# Fitting a nanobody to a nuclear transport factor 2 family protein

A site that mixes hydrophobic side chains with charged and polar groups poses a chemical problem: a binder must shield the former from water without stranding the latter. Such was the site on this target, a nuclear transport factor 2 family protein from Bacillota. All structures and outcomes described here were computed, and none of the nanobodies was made or assayed.

Target sequence: MENKFEEKIKNRLHRAWEEWKPGYEDWIKWSDGLYAPDATIIAIGDEPQRFKDYQKSMKDQRDMFAMDMGAIENCVAEDKTVAISYKMYLTPNQTMGKLEAGKTITIKVTEFNTFAEIPGYDEPMVTRLELISNSL

Starting nanobody: EVQLVESGGGLVQAGGSLRLSCAASGSGGYTHKMGWYRQAPGKQRVVVASISSGGSTSYSNSVKGRFTISRDNAKNTVYLQMNSLKPEDTAVYYCWLALTVYLNYWGQGTQVTVSS

This is the structural model for those sequences.
Amino acid sequence: MENKFEEKIKNRLHRAWEEWKPGYEDWIKWSDGLYAPDATIIAIGDEPQRFKDYQKSMKDQRDMFAMDMGAIENCVAEDKTVAISYKMYLTPNQTMGKLEAGKTITIKVTEFNTFAEIPGYDEPMVTRLELISNSL
Amino acid sequence: EVQLVESGGGLVQAGGSLRLSCAASGSGGYTHKMGWYRQAPGKQRVVVASISSGGSTSYSNSVKGRFTISRDNAKNTVYLQMNSLKPEDTAVYYCWLALTVYLNYWGQGTQVTVSS
Repeated sequence: MENKFEEKIKNRLHRAWEEWKPGYEDWIKWSDGLYAPDATIIAIGDEPQRFKDYQKSMKDQRDMFAMDMGAIENCVAEDKTVAISYKMYLTPNQTMGKLEAGKTITIKVTEFNTFAEIPGYDEPMVTRLELISNSL
Repeated sequence: EVQLVESGGGLVQAGGSLRLSCAASGSGGYTHKMGWYRQAPGKQRVVVASISSGGSTSYSNSVKGRFTISRDNAKNTVYLQMNSLKPEDTAVYYCWLALTVYLNYWGQGTQVTVSS
């Protein structure tokens, strides 16, 4: 509970959430500042994949939806890992079945972010992201 | 609405082959990441294979070398070629599609039964 590295990585994530921006180019800069160059992500339906490949995929997703990230609701750390929960708000820019253009849906998200100190960086960087989501 | 329709499941002897298909409709005209999960009786659902919009593939270790995922973007369809089938491959196989990293869709599943 008094682990200084745990508090450091919790604080890093809270600052990241304050700095998050919805635009794709701004989000790329934001994510480059948080995730290590060789970071991996485990997301819906997947084996681990390179975070840089995930970054490329986000352009299409941000073309389909306006995205807005809610505040961190829960935050717990153990060793090198921080688990957080928050809401993501997605607004389709075109109707896709029951998803109506312009009508926002809410997604509940839980993330596990594993941090490391990386030579050449002033702050701890995420090396592994596991993302779990469910629509409300 | 996004719909995923699986086909190609059935009963097969060990060592045999099956080809699963999954056709997607209503997903907005984009090429999406798609893949297959399976769930054996009494087990949790586990990943089998995925294919990115650009065609990059990923496989679980239990199926590497035996299963091949492919796609036909003109038909908006993903395939799973399953060779050298084992009784351990018996499961319900689910197609999935990621509309976003936060939002995915699942098919109803198709039963694959491999008898010894």

Residues were numbered sequentially along each chain, without an antibody scheme. The target offered hydrophobic strand residues, including M88, I107, V109 and L131, a helix bearing Y54, Q61 and M64, and a loop running through I44, G45, D46 and E47. The nanobody's third binding loop, CDR3, reached all three regions. CDR1 touched the helix and joined CDR2 and the framework at the target's loop.

## 1. Positions 100 and 101

Swapping T to E at position 100 and V to F at position 101 was predicted to weaken binding. Binder T100 had rested against target Q61 and F65, while V101 had touched target Y54 and hydrogen-bonded through its backbone to Q61. The mutant could not be placed reliably, so the effects of added charge and bulk remained unresolved.

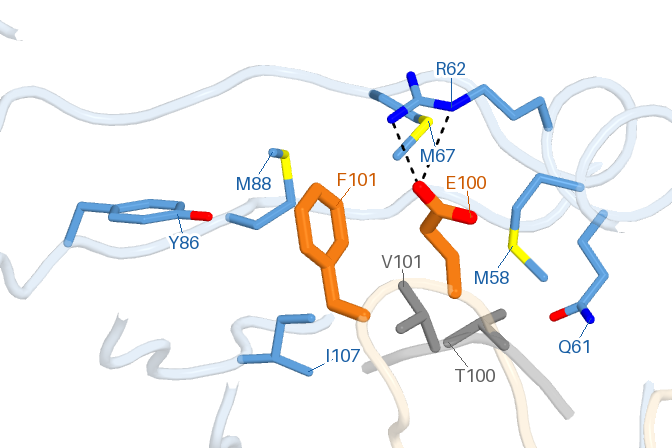
T to E at position 100 and V to F at position 101, with old side chains gray, new ones orange, and target residues including M58, Q61 and M67 blue. These views use one predicted model apiece and draw its polar contacts as dashes; the text follows the consensus of the predictions, so the two can differ.

## 2. Positions 101 and 104

The mutant with V to H at position 101 and N to L at position 104 ranked lower than the start, which remained the best design so far. The original residues had met target Y54 and I44, respectively. No dependable bound structure emerged to show which swap mattered.

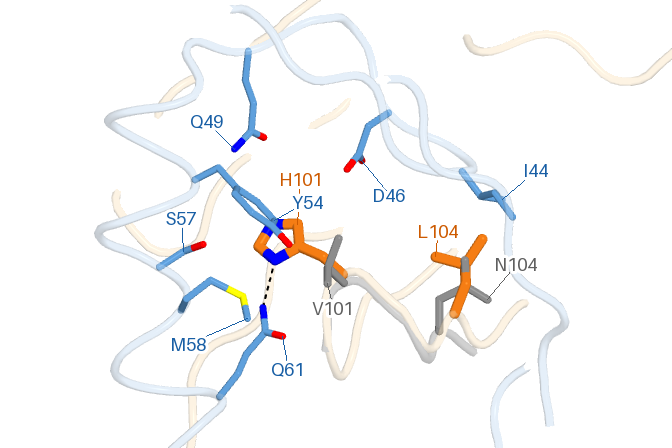
V to H at position 101 and N to L at position 104, with target I44, Y54 and Q61.

## 3. Positions 32 and 104

With H to W at position 32 and N to H at position 104, predicted binding was far stronger, and both swaps were kept. Binder H32 had touched target M64, whereas W32 lay against target I44, Y54, S57 and Q61 and hydrogen-bonded to S57. Position 104 stayed on target I44. Elsewhere, binder V101 reached target L131, and binder Y102 reached target M67.

The broad indole ring plausibly helped by bridging the target's loop and helix, although neither swap was tried alone.

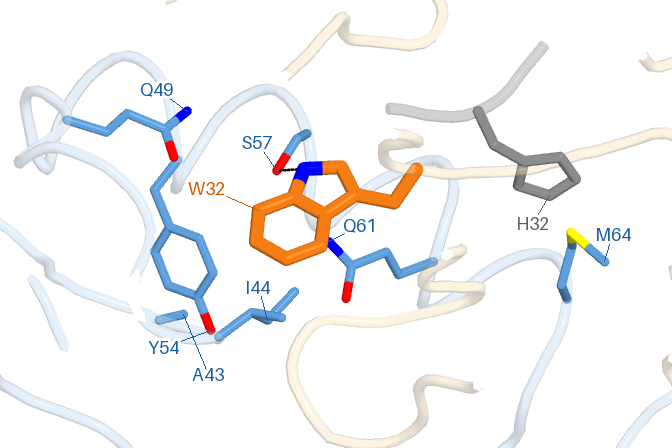
H to W at position 32, with target I44, Y54, S57 and Q61.

## 4. Positions 30 and 32

Changing Y to R at position 30 and W to L at position 32 was predicted to weaken binding greatly relative to the best design so far. Position 30 kept target M64 but lost D60. Binder L32 retained target I44 and Q61 but lost Y54 and S57, as leucine's side chain cannot donate a hydrogen bond. Reduced coverage of the helix probably contributed, through either swap or both.

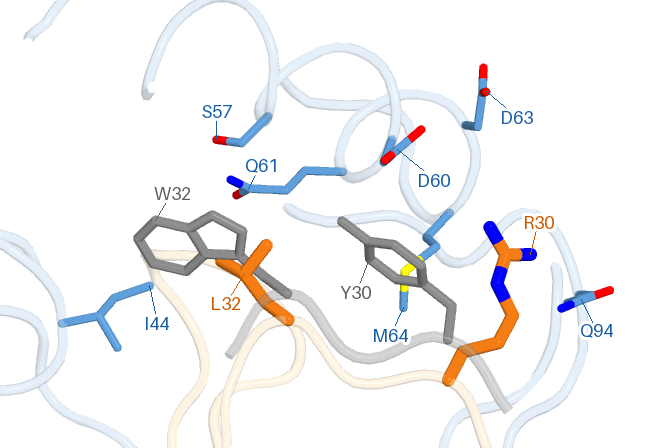
Y to R at position 30 and W to L at position 32, with target I44, S57, D60 and M64.

## 5. Position 102

The swap of Y to D at position 102 ranked far lower. The tyrosine had nestled among target M67, M88, L90, I107, V109 and L131, with its backbone hydrogen-bonded to S133. The mutant's placement was uncertain, but a short, charged side chain would be expected to fill this hydrophobic pocket poorly and to resist giving up its water.

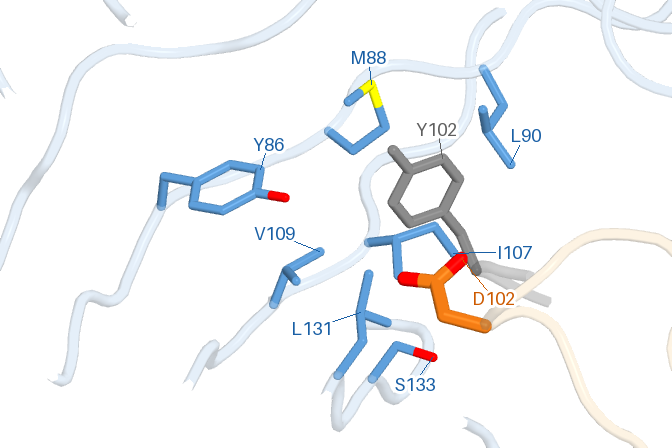
Y to D at position 102, overlaid on the earlier design's pose, with target M88, I107, V109 and L131.

## 6. Position 96

Swapping W to F at position 96 was predicted to strengthen binding, and this mutant became the best design so far. At the base of CDR3, W96 had touched target I44, while F96 met both I44 and G45. Binder K33 gained a hydrogen bond to the target's I44 backbone and moved its salt bridge from target D46 to E47. The smaller ring may have let that loop settle more snugly.

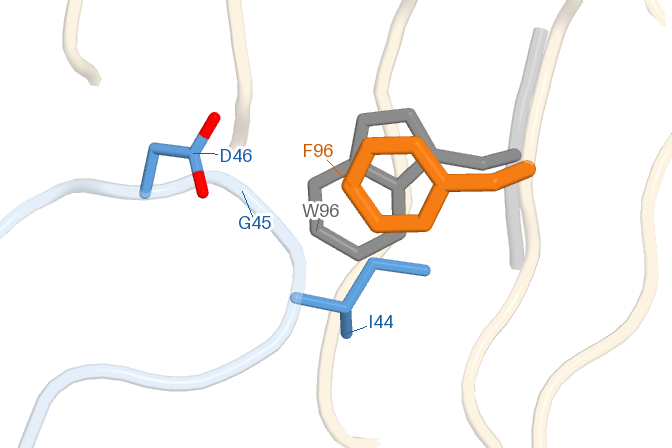
W to F at position 96, with target I44, G45 and D46.

## 7. Position 96

After the swap of F to G at position 96, predicted binding was far weaker. Glycine offered no lasting contact in place of those with target I44 and G45, and binder K33 lost its bond to the I44 backbone. Smaller was therefore not simply better: phenylalanine apparently filled a space that tryptophan fitted less well and glycine left empty.

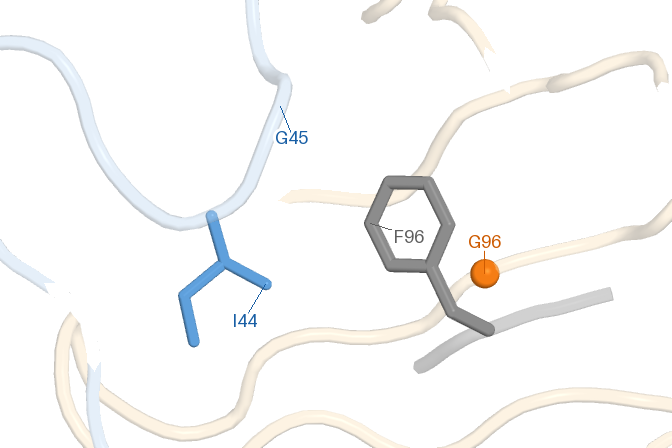
F to G at position 96, with target I44 and G45.

## 8. Position 30

The mutant carrying Y to N at position 30 ranked lower. The CDR1 tyrosine had lain along target D60, Q61 and M64, whereas asparagine only grazed M64. A short amide seemed unable to replace the ring's broad contact with the helix.

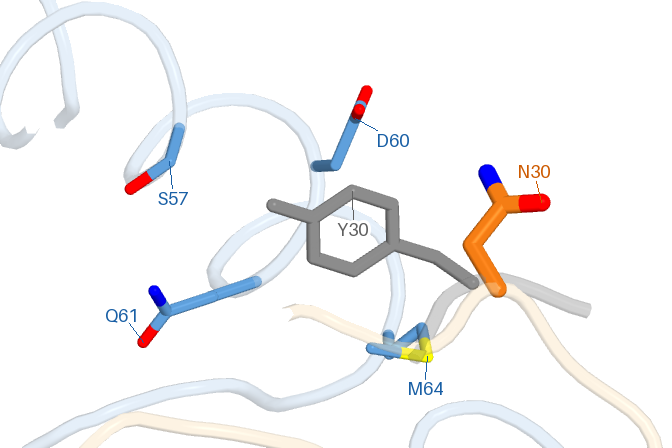
Y to N at position 30, with target D60, Q61 and M64.

## 9. Position 105

Changing Y to I at position 105 was predicted to weaken binding sharply. The tyrosine had only brushed target L99, and isoleucine packed against both target M96 and L99. However, the nanobody shifted: its N terminus engaged target Q94 and T95, while binder Y30 left target D60, Q61 and M64. The local gain apparently came at a greater cost along the helix.

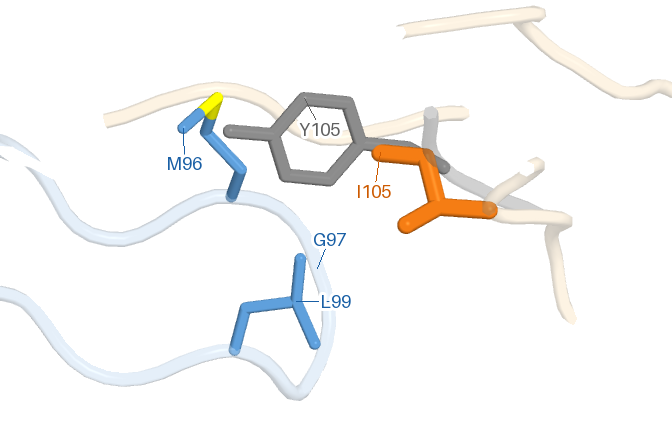
Y to I at position 105, with the old binder overlaid on the new pose beside target M96, G97 and L99.

## 10. Position 101

With V to I at position 101, predicted binding was weaker. Isoleucine kept valine's contacts and added target I41 and A43. Meanwhile, binder W32 lost target A43, binder Y30 lost target Q61, and binder K33 lost its bond to the target's I44 backbone. Even one extra methylene group may have crowded the neighbouring contacts.

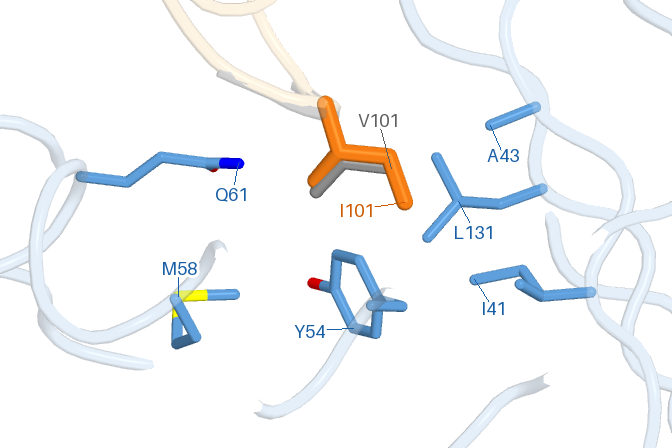
V to I at position 101, with target I41, A43, Y54 and L131.

## 11. Positions 30 and 102

Combining Y to K at position 30 with Y to M at position 102 gave a mutant that ranked far lower. On the target helix, lysine held only M64. Methionine preserved the backbone bond to target S133 and contact with M88 and V109, but lost M67, L90, I107 and L131. Both flexible chains covered less than the rings had, so either could have contributed.

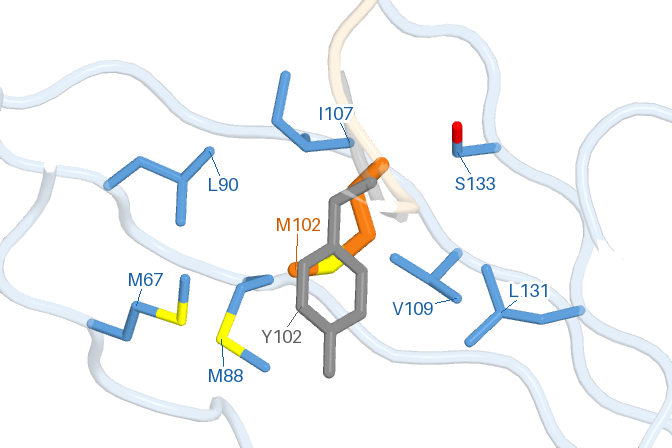
Y to M at position 102, with target M67, M88, V109 and S133.

## 12. Positions 30 and 50

Swapping Y to F at position 30 and S to Y at position 50 was predicted to weaken binding greatly. Binder F30 made no persistent target contact. In CDR2, S50 had hydrogen-bonded to target E47, whereas Y50 merely skimmed target I44, E47 and Q49. The missing hydroxyl at position 30, the bulk at position 50, or both might have been responsible.

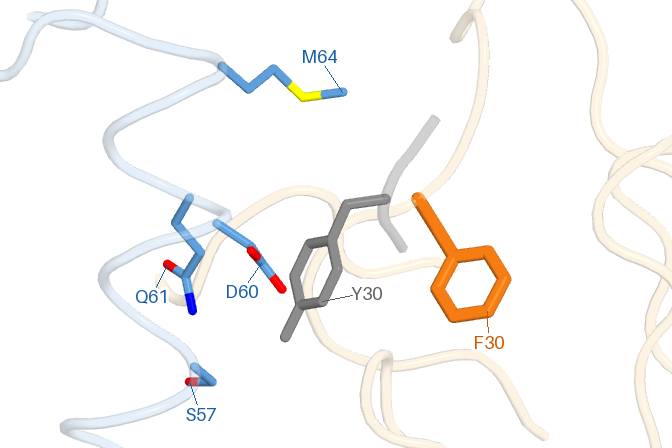
Y to F at position 30, with target D60, Q61 and M64.

## 13. Position 58

The swap of S to H at position 58 left predicted binding essentially unchanged and was not kept. Both side chains rested against target E47, suggesting that histidine added little at this CDR2 position.

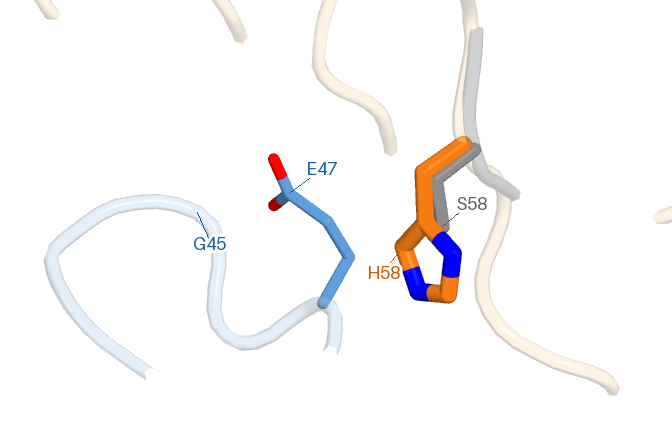
S to H at position 58, with target G45 and E47.

## 14. Positions 28 and 50

The mutant with G to F at position 28 and S to D at position 50 ranked lower. Binder F28 lightly touched target M96, where glycine had made no stable contact. Binder D50 lost serine's hydrogen bond to target E47, and binder K33 lost its salt bridge there. Repulsion from the acidic loop was a plausible cause, though the swaps were not separated.

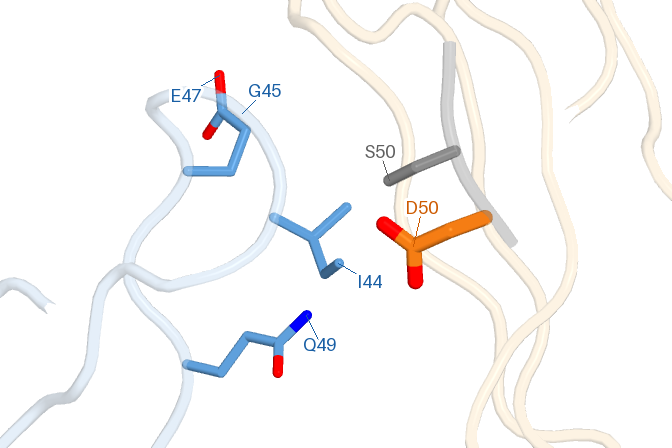
S to D at position 50, with target I44, E47 and Q49.

## 15. Position 103

With L to Y at position 103, predicted binding was far weaker. Leucine had sat against target F65 and L90, but tyrosine lay instead against target L99, I105, I107 and S135. Binder K33 also lost its links to target I44 and E47. The larger ring probably could not occupy leucine's niche, and its relocation may have disturbed the wider interface.

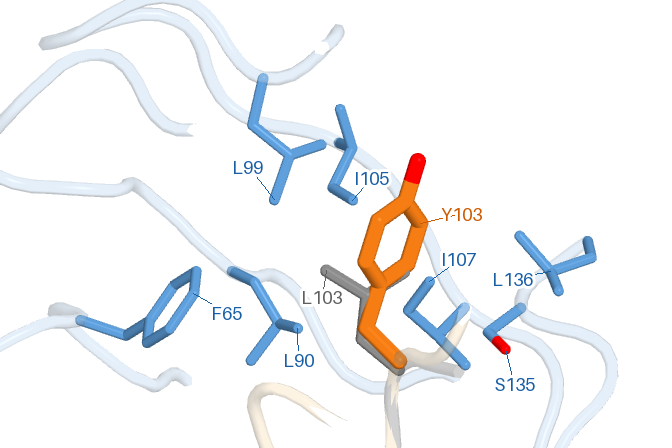
L to Y at position 103, with target F65, L90, I105 and I107.

## 16. Positions 96 and 102

Changing F to H at position 96 and Y to L at position 102 produced a mutant that ranked far lower. Histidine gave up target I44 and G45 for a glancing contact with D46. Leucine retained target M88, I107 and V109 but lost M67, L90 and L131. Poorer hydrophobic packing at either position may have outweighed a new backbone hydrogen bond to target S135.

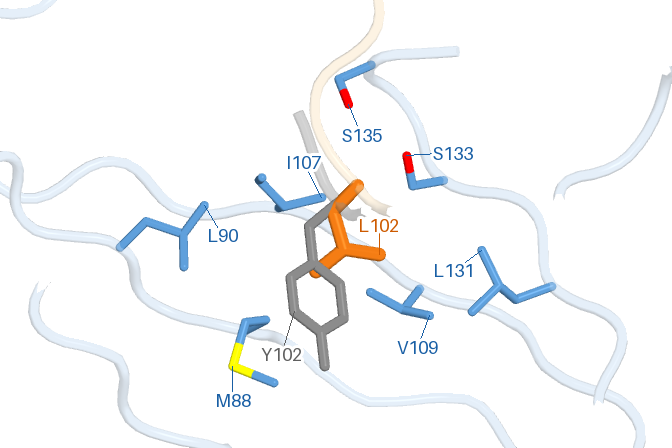
Y to L at position 102, with target M88, I107, V109 and S135.

## 17. Positions 28 and 31

Swapping G to L at position 28 and T to V at position 31 was predicted to strengthen binding, and both swaps were kept. Neither original residue had made a sustained target contact; V31 made none either, and L28 only grazed target M96. Elsewhere, binder Y37, L99 and L103 gained contacts with target I44, M64 and I105, respectively. The swapped residues' own contacts did not explain the gain, which might have reflected a change in the shape of CDR1.

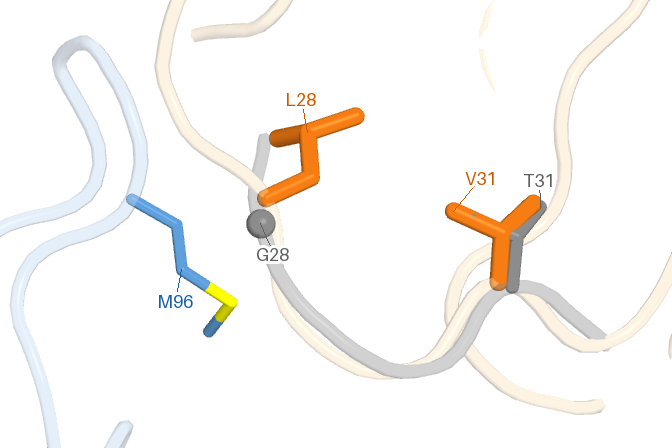
G to L at position 28 and T to V at position 31, with target M96.

## The resulting design and its lessons

Mutant 17 was the best overall and ranked far higher than the start. It carried the new residues L28, V31, W32, F96 and H104, and its interface was predicted with confidence.

Final nanobody: EVQLVESGGGLVQAGGSLRLSCAASGSLGYVWKMGWYRQAPGKQRVVVASISSGGSTSYSNSVKGRFTISRDNAKNTVYLQMNSLKPEDTAVYYCFLALTVYLHYWGQGTQVTVSS

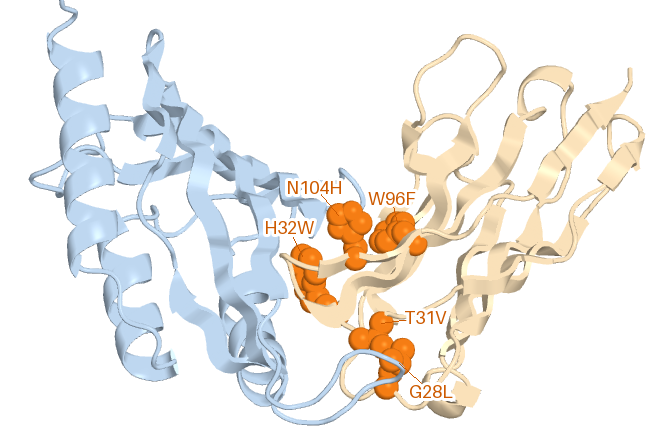
The whole final complex, with the target pale blue, the binder pale orange, and side chains that differ from the start as orange spheres.

The predictions favored aromatic side chains matched to each part of the site. Binder Y102 filled the hydrophobic pocket, Y30 and W32 covered the helix with rings bearing polar groups, and F96 fitted against target I44 and G45. Around them, aliphatic V101 and L103 were preferred to larger replacements, while binder K33 and Y37 supplied hydrogen bonds to the acidic loop. The evidence for W32, H104, L28 and V31 came only from paired swaps.

The predictions disfavored a negative charge at binder position 102, loss of the ring at 30 or 96, extra bulk at 101 or 103, and isoleucine in place of Y105. Less directly, they argued against bulk or acidity at position 50. Above all, they favored side chains that let the nanobody hold the pocket, helix and loop together, over those that gained contact in one region while surrendering it in another.